A tryptophan, its broad indole ring carried on a helix, was the most distinctive residue of the site we will explore. It belonged to our target, a TipAS antibiotic-recognition domain-containing protein from Streptomycetaceae, and our binder was a nanobody. The structures and effects here are all computational: a prediction, not an assay, decided each outcome.

Here is the target: MKFWGSKKKLPTPTEDAAVAARLVEGWFRSMDPSAAADLTRRWEQSGRLDPDEARRFAAWHRERVRLYMLNATTSDGPSTQRGSPEDFERFRTEALSVAEDLGALGRWLKAEGYE

And here is the starting nanobody: QVQLQESGGGLVQPGGSLRLSCAASGDFILLEKVGWYRQSPGKQRELVATISLDGSTYHVYSVKGRFTISRENAKNAWYLQMNSLKPEDTGVYYCHALDFKGRESWGQGTQVTVSS

Here is the predicted structure of the unmutated complex.
Amino acid sequence: MKFWGSKKKLPTPTEDAAVAARLVEGWFRSMDPSAAADLTRRWEQSGRLDPDEARRFAAWHRERVRLYMLNATTSDGPSTQRGSPEDFERFRTEALSVAEDLGALGRWLKAEGYE
Amino acid sequence: QVQLQESGGGLVQPGGSLRLSCAASGDFILLEKVGWYRQSPGKQRELVATISLDGSTYHVYSVKGRFTISRENAKNAWYLQMNSLKPEDTGVYYCHALDFKGRESWGQGTQVTVSS
């Protein structure tokens, strides 16, 4: 059966890698700057994580998935001032965007052999 | 968009205490790192303290042992307990948030004045 207005193509490994790179760099920014300096330098030089770094980043990813599930399933969400249907839709759009990034990161971790 | 609102600033004598609060609202789901910065007149804004989503904290040396940052993830709020205040702590205090995508948000600032 043919579907008119075909679904958007599934994310490619190149698209997932771009998302993952932004999230790796976000992970560095979430650390104490002194802790991040060597990681940032190595990442900029190679585009890869060593086994210890990869394990730590995979753990970081798993915790964000857990926290996302908690926040996305609560009746109040992470915002305390959401009151209109438009406010709810903006929150929902943000939640879906974060879920897409978490998914891209999960696929990238597997593809790189880090998990 | 994340909106941040500070409260709790004011005038206090040296040795006194204040507690600053920041409330986040708007379109967000994960705030990776939140914290407080301050700015004295004629100086650059400086980091005071941060707390990560997983509870890890950092305090700049000049406030370590006197200030304590804390966070209530369920309320999307964080706090700076400021004890043993000194005149050099005077300035405008800004709450700050870094979200999961690396976007930064700032509050409008609350004045803290430590004077006899």

Numbering runs straight along each chain, without an antibody scheme. The tryptophan was the target's W60, and the nanobody approached the helices around it mainly through CDR1 and CDR3. Each candidate carried mutations in the nanobody and was compared with the template, the best design up to that point.

With K33S and Y58N, the model suggested, the binder may well bind the target more avidly. In CDR1, serine gave up the lysine's hydrogen bond to the backbone of target R29 but stayed against target S30. In CDR2, asparagine, like the tyrosine before it, only grazed the target near D32. Binder E32 and L98 now reached S30 too, so smaller side chains may have allowed a closer fit. Neither mutation could claim the credit alone, and both entered the template.

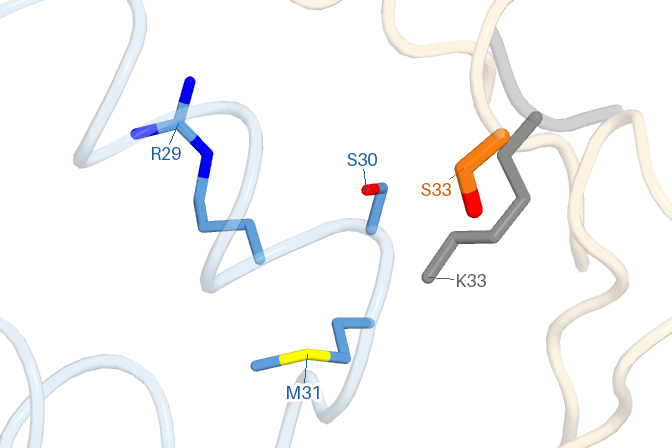
K33S beside target R29, S30 and M31, with the old side chain in gray, the new one in orange and target residues in blue. Each close-up shows one of several predicted models, with close polar atoms joined by dashes; the text follows the consensus of the predictions, so the two can differ.

From what the model said, L53D likely diminished binding a great deal. This CDR2 leucine had brushed target R64 and L67, and the aspartate rested on L67 without forming a salt bridge to the arginine. An unpaired charge against a hydrophobic side chain was probably costly, so leucine stayed.

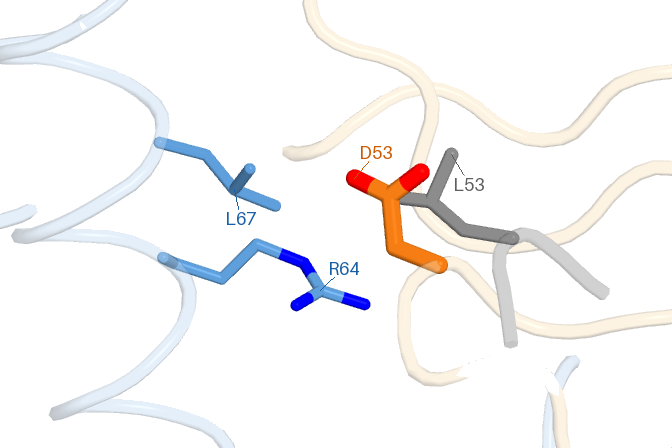
L53D with target R64 and L67.

Per the model, F100Y probably impaired recognition of the target severely. The CDR3 phenylalanine had lain against target R64 and V98, but with tyrosine the complex could not be placed reliably. We can only suspect that the extra hydroxyl was too bulky or too polar for that spot. The template stood.

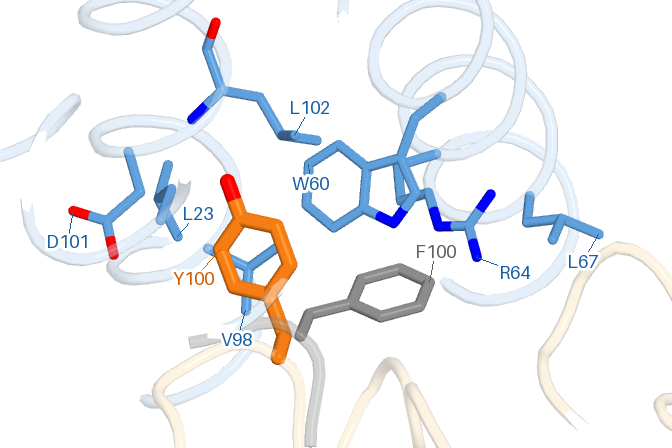
F100Y among target residues including L23, W60, R64 and V98.

L53I probably did not alter the predicted affinity appreciably. Isoleucine settled against target L67, and neighboring binder D54 gained a salt bridge to target R64, while binder K101 lost touch with target V98. Either hydrophobic isomer seemed to suit this position, and the template kept its leucine.

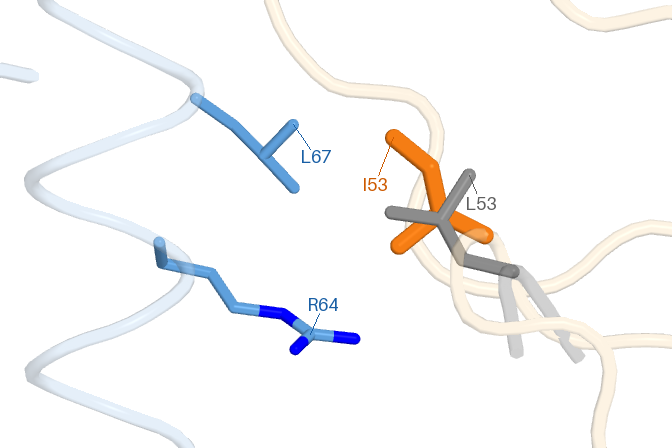
L53I with target R64 and L67.

In the presence of L30P, modelled binding appeared diminished. The CDR1 leucine had leaned on target L67, whereas proline merely skimmed target V98. Binder D27 also lost its salt bridge to target R90 and drew near the like-charged target E94. Proline's constrained backbone may have reshaped the loop, and the mutation was dropped.

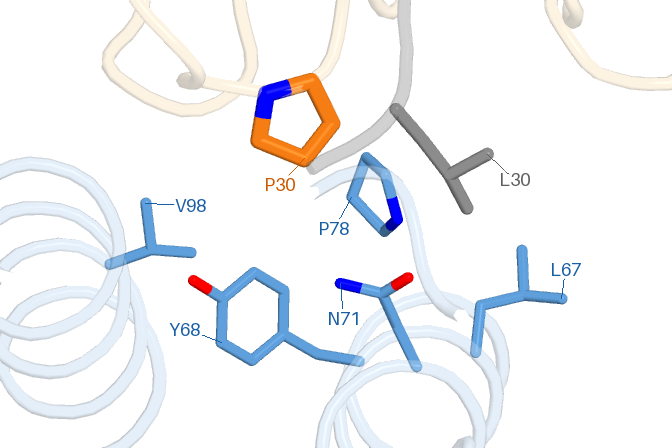
L30P near target L67, Y68, N71 and V98.

It seemed that F100L, when placed in the template, was favorable to predicted binding. Leucine preserved the contacts with target R64 and V98 and added one with target W60. A compact, flexible hydrophobic group perhaps fitted between these helices more easily than a rigid ring. This candidate became the template.

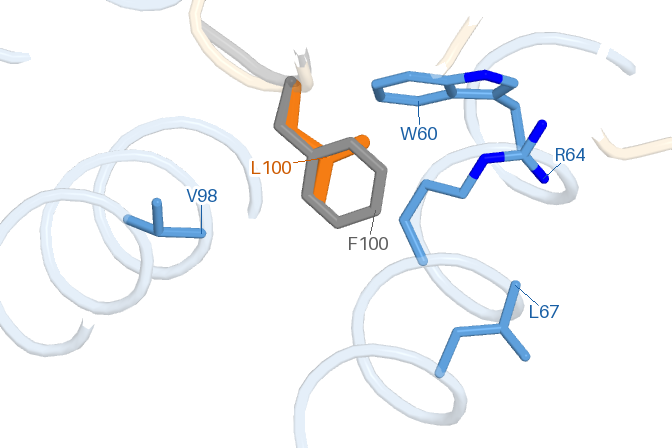
F100L with target W60, R64, L67 and V98.

With I29L and L100Y, the binder was expected to bind the target far less avidly. In CDR1, leucine kept much of isoleucine's hydrophobic seat, trading target F91 for N71. The tyrosine left target W60 and R64, met L23 and hydrogen bonded to D101. Its earlier showing made tyrosine the likelier culprit, although the pair could not be separated here. Neither was kept.

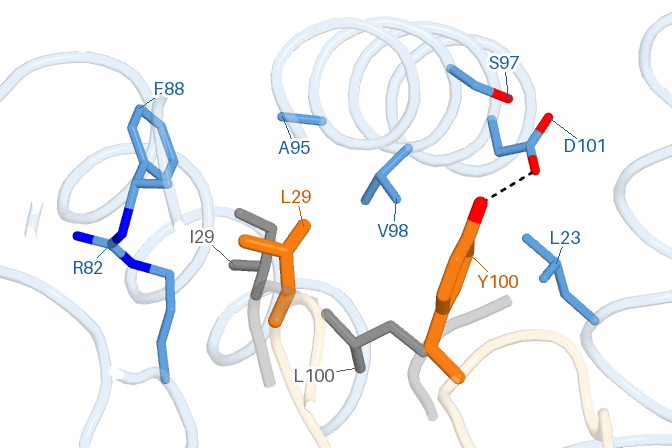
I29L and L100Y with target residues including L23, A95, V98 and D101.

From what the model said, L100F with K101R likely diminished binding sharply. Phenylalanine reached target L23 and L102 but let go of R64. Next door in CDR3, arginine formed salt bridges with target E94 and D101, yet lost the lysine's backbone hydrogen bond to target R22 and its contact with V98. Restoring the ring undid an earlier gain, so arginine's own share was uncertain. The template was unchanged.

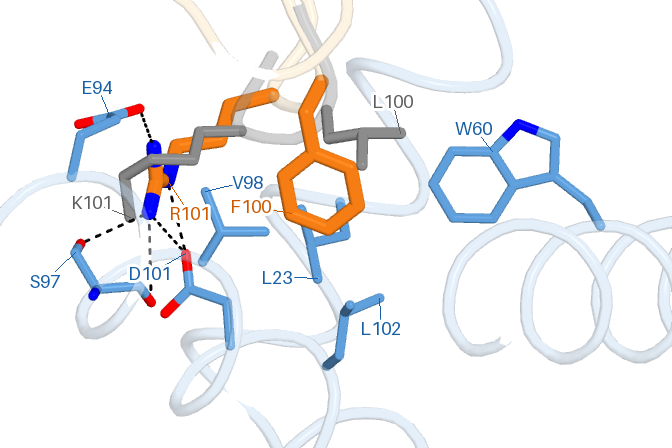
L100F and K101R with target residues including W60, E94, S97, V98 and D101.

Per the model, R103H probably impaired recognition of the target. This CDR3 arginine had formed a salt bridge with target E94, and histidine found no lasting partner. Being shorter and mostly uncharged, it presumably could not serve the glutamate, so arginine remained.

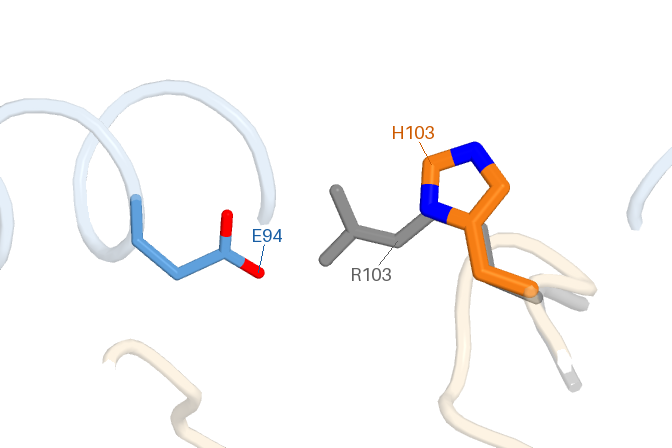
R103H with target E94.

L98H probably lowered the computed affinity. The CDR3 leucine had covered a helical stretch formed by target G26, R29 and S30, which histidine hardly reached, and binder L100 and K101 shed contacts as well. A glycine leaves a shallow patch on a helix, which a nonpolar side chain may fill better than a polar ring. Leucine was retained.

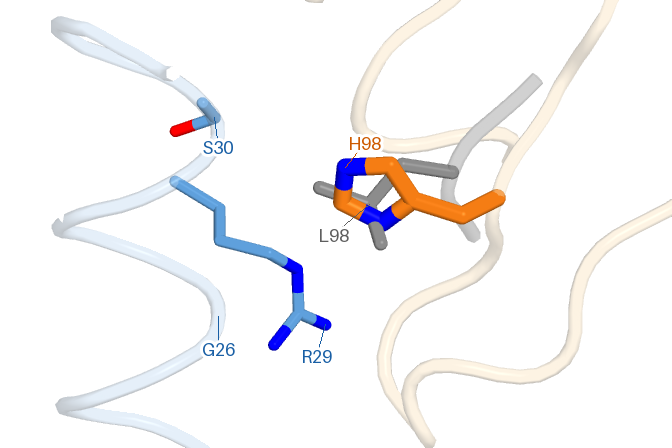
L98H with target G26, R29 and S30.

In the presence of E32D, predicted binding appeared weaker. Like the CDR1 glutamate it replaced, aspartate hydrogen bonded to target W60 and paired with target R64. However, it no longer touched target S30, and binder L100 slipped off W60. Reach evidently mattered as well as charge, and glutamate stayed.

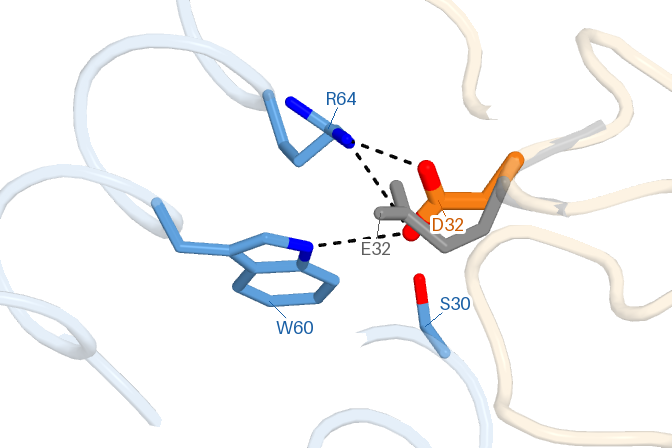
E32D with target S30, W60 and R64.

It seemed that E32M and L53I, when placed in the template, were highly unfavorable to modelled binding. No trustworthy arrangement of the complex emerged. L53I had been neutral in an earlier template, so suspicion fell on methionine, which could replace neither the salt bridge to target R64 nor the glutamate's hydrogen bond to W60. Both mutations were discarded.

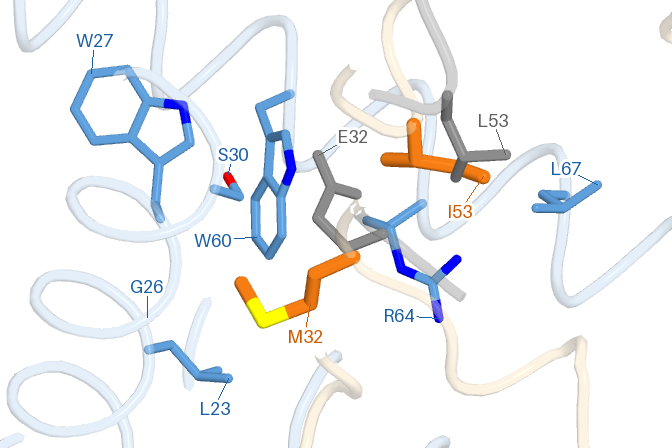
E32M and L53I with target residues including S30, W60, R64 and L67.

With F28L, the prediction was that the binder would bind much less avidly. The CDR1 phenylalanine had only grazed target F91 and E94, and leucine still grazed F91, so direct contacts hardly explained the size of the loss. Binder L30 did leave target L67, hinting that the ring supported the loop's shape. Phenylalanine kept its place.

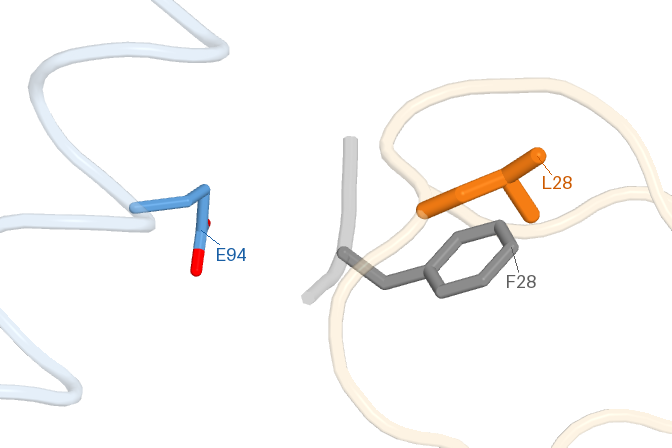
F28L with target E94.

From what the model said, G26Q likely diminished binding. The binder's glycine, in CDR1, had made no persistent contact, and glutamine came only lightly against target R90. Meanwhile binder D27 lost its salt bridge to that arginine, and binder I29 left target F91. A side chain here may have disturbed the loop, and the template stood.

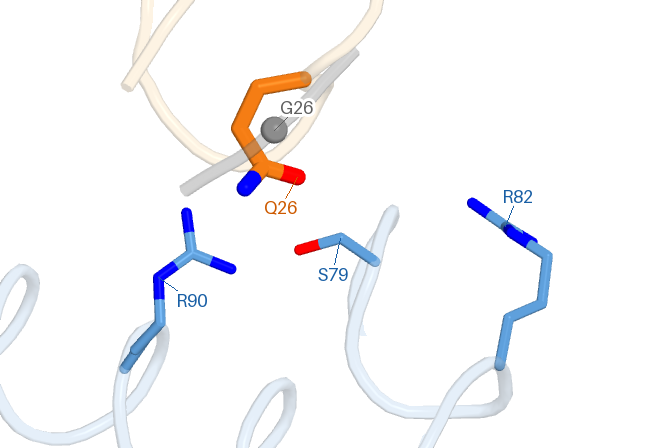
G26Q near target S79, R82 and R90.

Per the model, D54Q with R103S probably impaired recognition of the target. In CDR2, glutamine remained at the fringe of target R64, much as aspartate had, and also brushed E63. Serine forfeited the salt bridge to target E94. That echoed R103H, though a contribution from D54Q could not be excluded. Neither went forward.

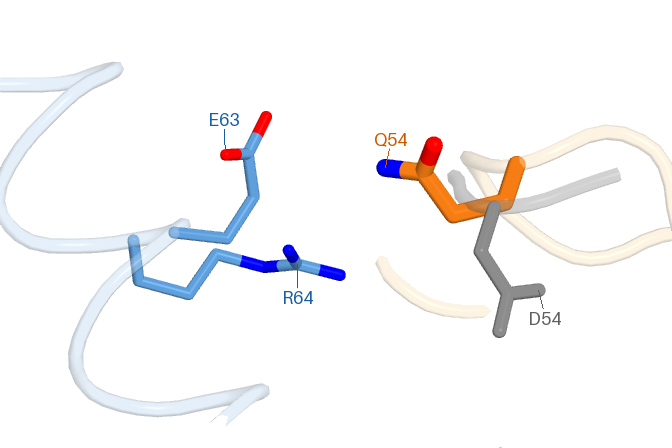
D54Q with target E63 and R64.

G26Y probably lowered the predicted affinity steeply. Where glycine had offered no side chain, tyrosine only skirted target P78 and F91, while binder I29 lost target V98 and binder L30 lost target L67. Together with the glutamine result, this suggested that CDR1 needed glycine's small size or backbone freedom. Glycine stayed.

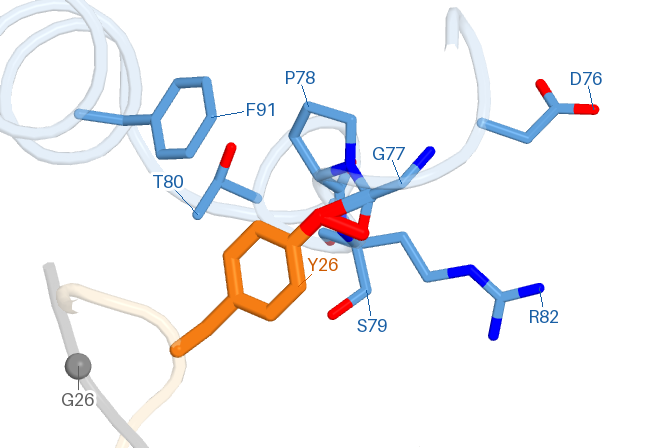
G26Y with target residues including P78, S79 and F91.

In the presence of G102A, computed binding appeared enhanced. This CDR3 glycine had made a backbone hydrogen bond to target R29, and alanine instead nestled against target R22. Binder L98 lost target S30 and binder L100 lost W60, so the contacts alone did not explain the gain. The methyl group may have steadied the loop, and alanine joined the template.

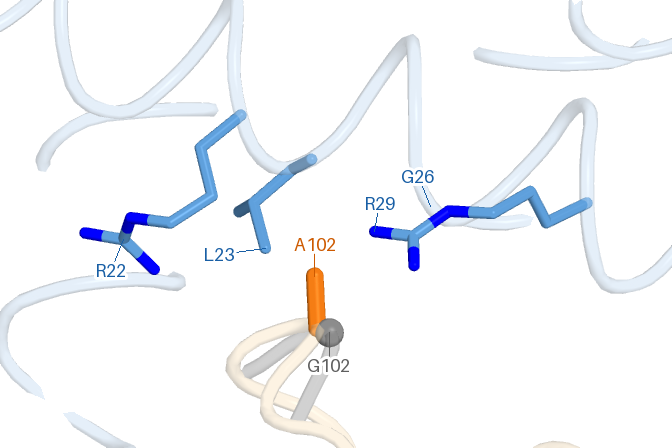
G102A with target R22, L23, G26 and R29.

It seemed that I29F, when placed in the template, was largely inconsequential for predicted binding. The ring kept isoleucine's contacts with target Y68, F91, A95 and V98 and extended to N71, A72 and E94. But binder L30 came away from target L67, and binder L53 from R64, perhaps cancelling any benefit. Isoleucine was retained.

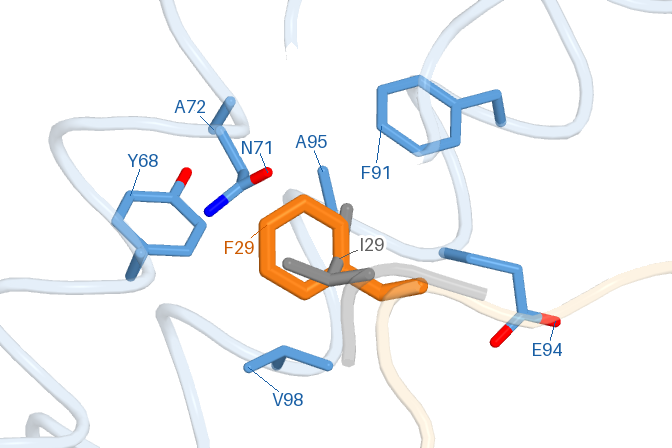
I29F among target residues including Y68, N71, F91, A95 and V98.

The best design overall therefore carried K33S, Y58N, F100L and G102A. Its interface was modelled with confidence, and it was predicted to bind far better than the starting nanobody.

Here is its sequence: QVQLQESGGGLVQPGGSLRLSCAASGDFILLESVGWYRQSPGKQRELVATISLDGSTNHVYSVKGRFTISRENAKNAWYLQMNSLKPEDTGVYYCHALDLKARESWGQGTQVTVSS

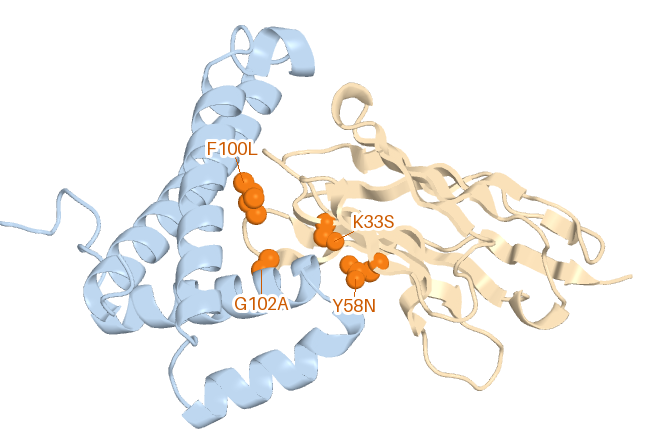
The whole final complex, with the target in pale blue, the binder in pale orange and side chains that differ from the start as orange spheres.

So what did this target want from a binder? The predictions favored a glutamate at binder position 32, long enough to engage target S30, W60 and R64 together. Around it they favored hydrophobic side chains: isoleucine or phenylalanine at 29 against target Y68, F91, A95 and V98, leucine at 30 against L67, leucine or isoleucine at 53 near R64 and L67, leucine at 98 over G26 and R29, and leucine at 100 between R64 and V98. Charged partners completed the modelled interface, with binder D27 facing target R90, binder K101 facing D101 and binder R103 facing E94.

The predictions also preferred glycine at binder position 26, phenylalanine at 28, alanine at 102, and serine at 33 with asparagine at 58, a pair tested only together. They argued against an aromatic ring at 100, especially tyrosine, and against aspartate at 53, proline at 30, histidine at 98, a shorter or uncharged residue at 32 and giving up the arginine at 103.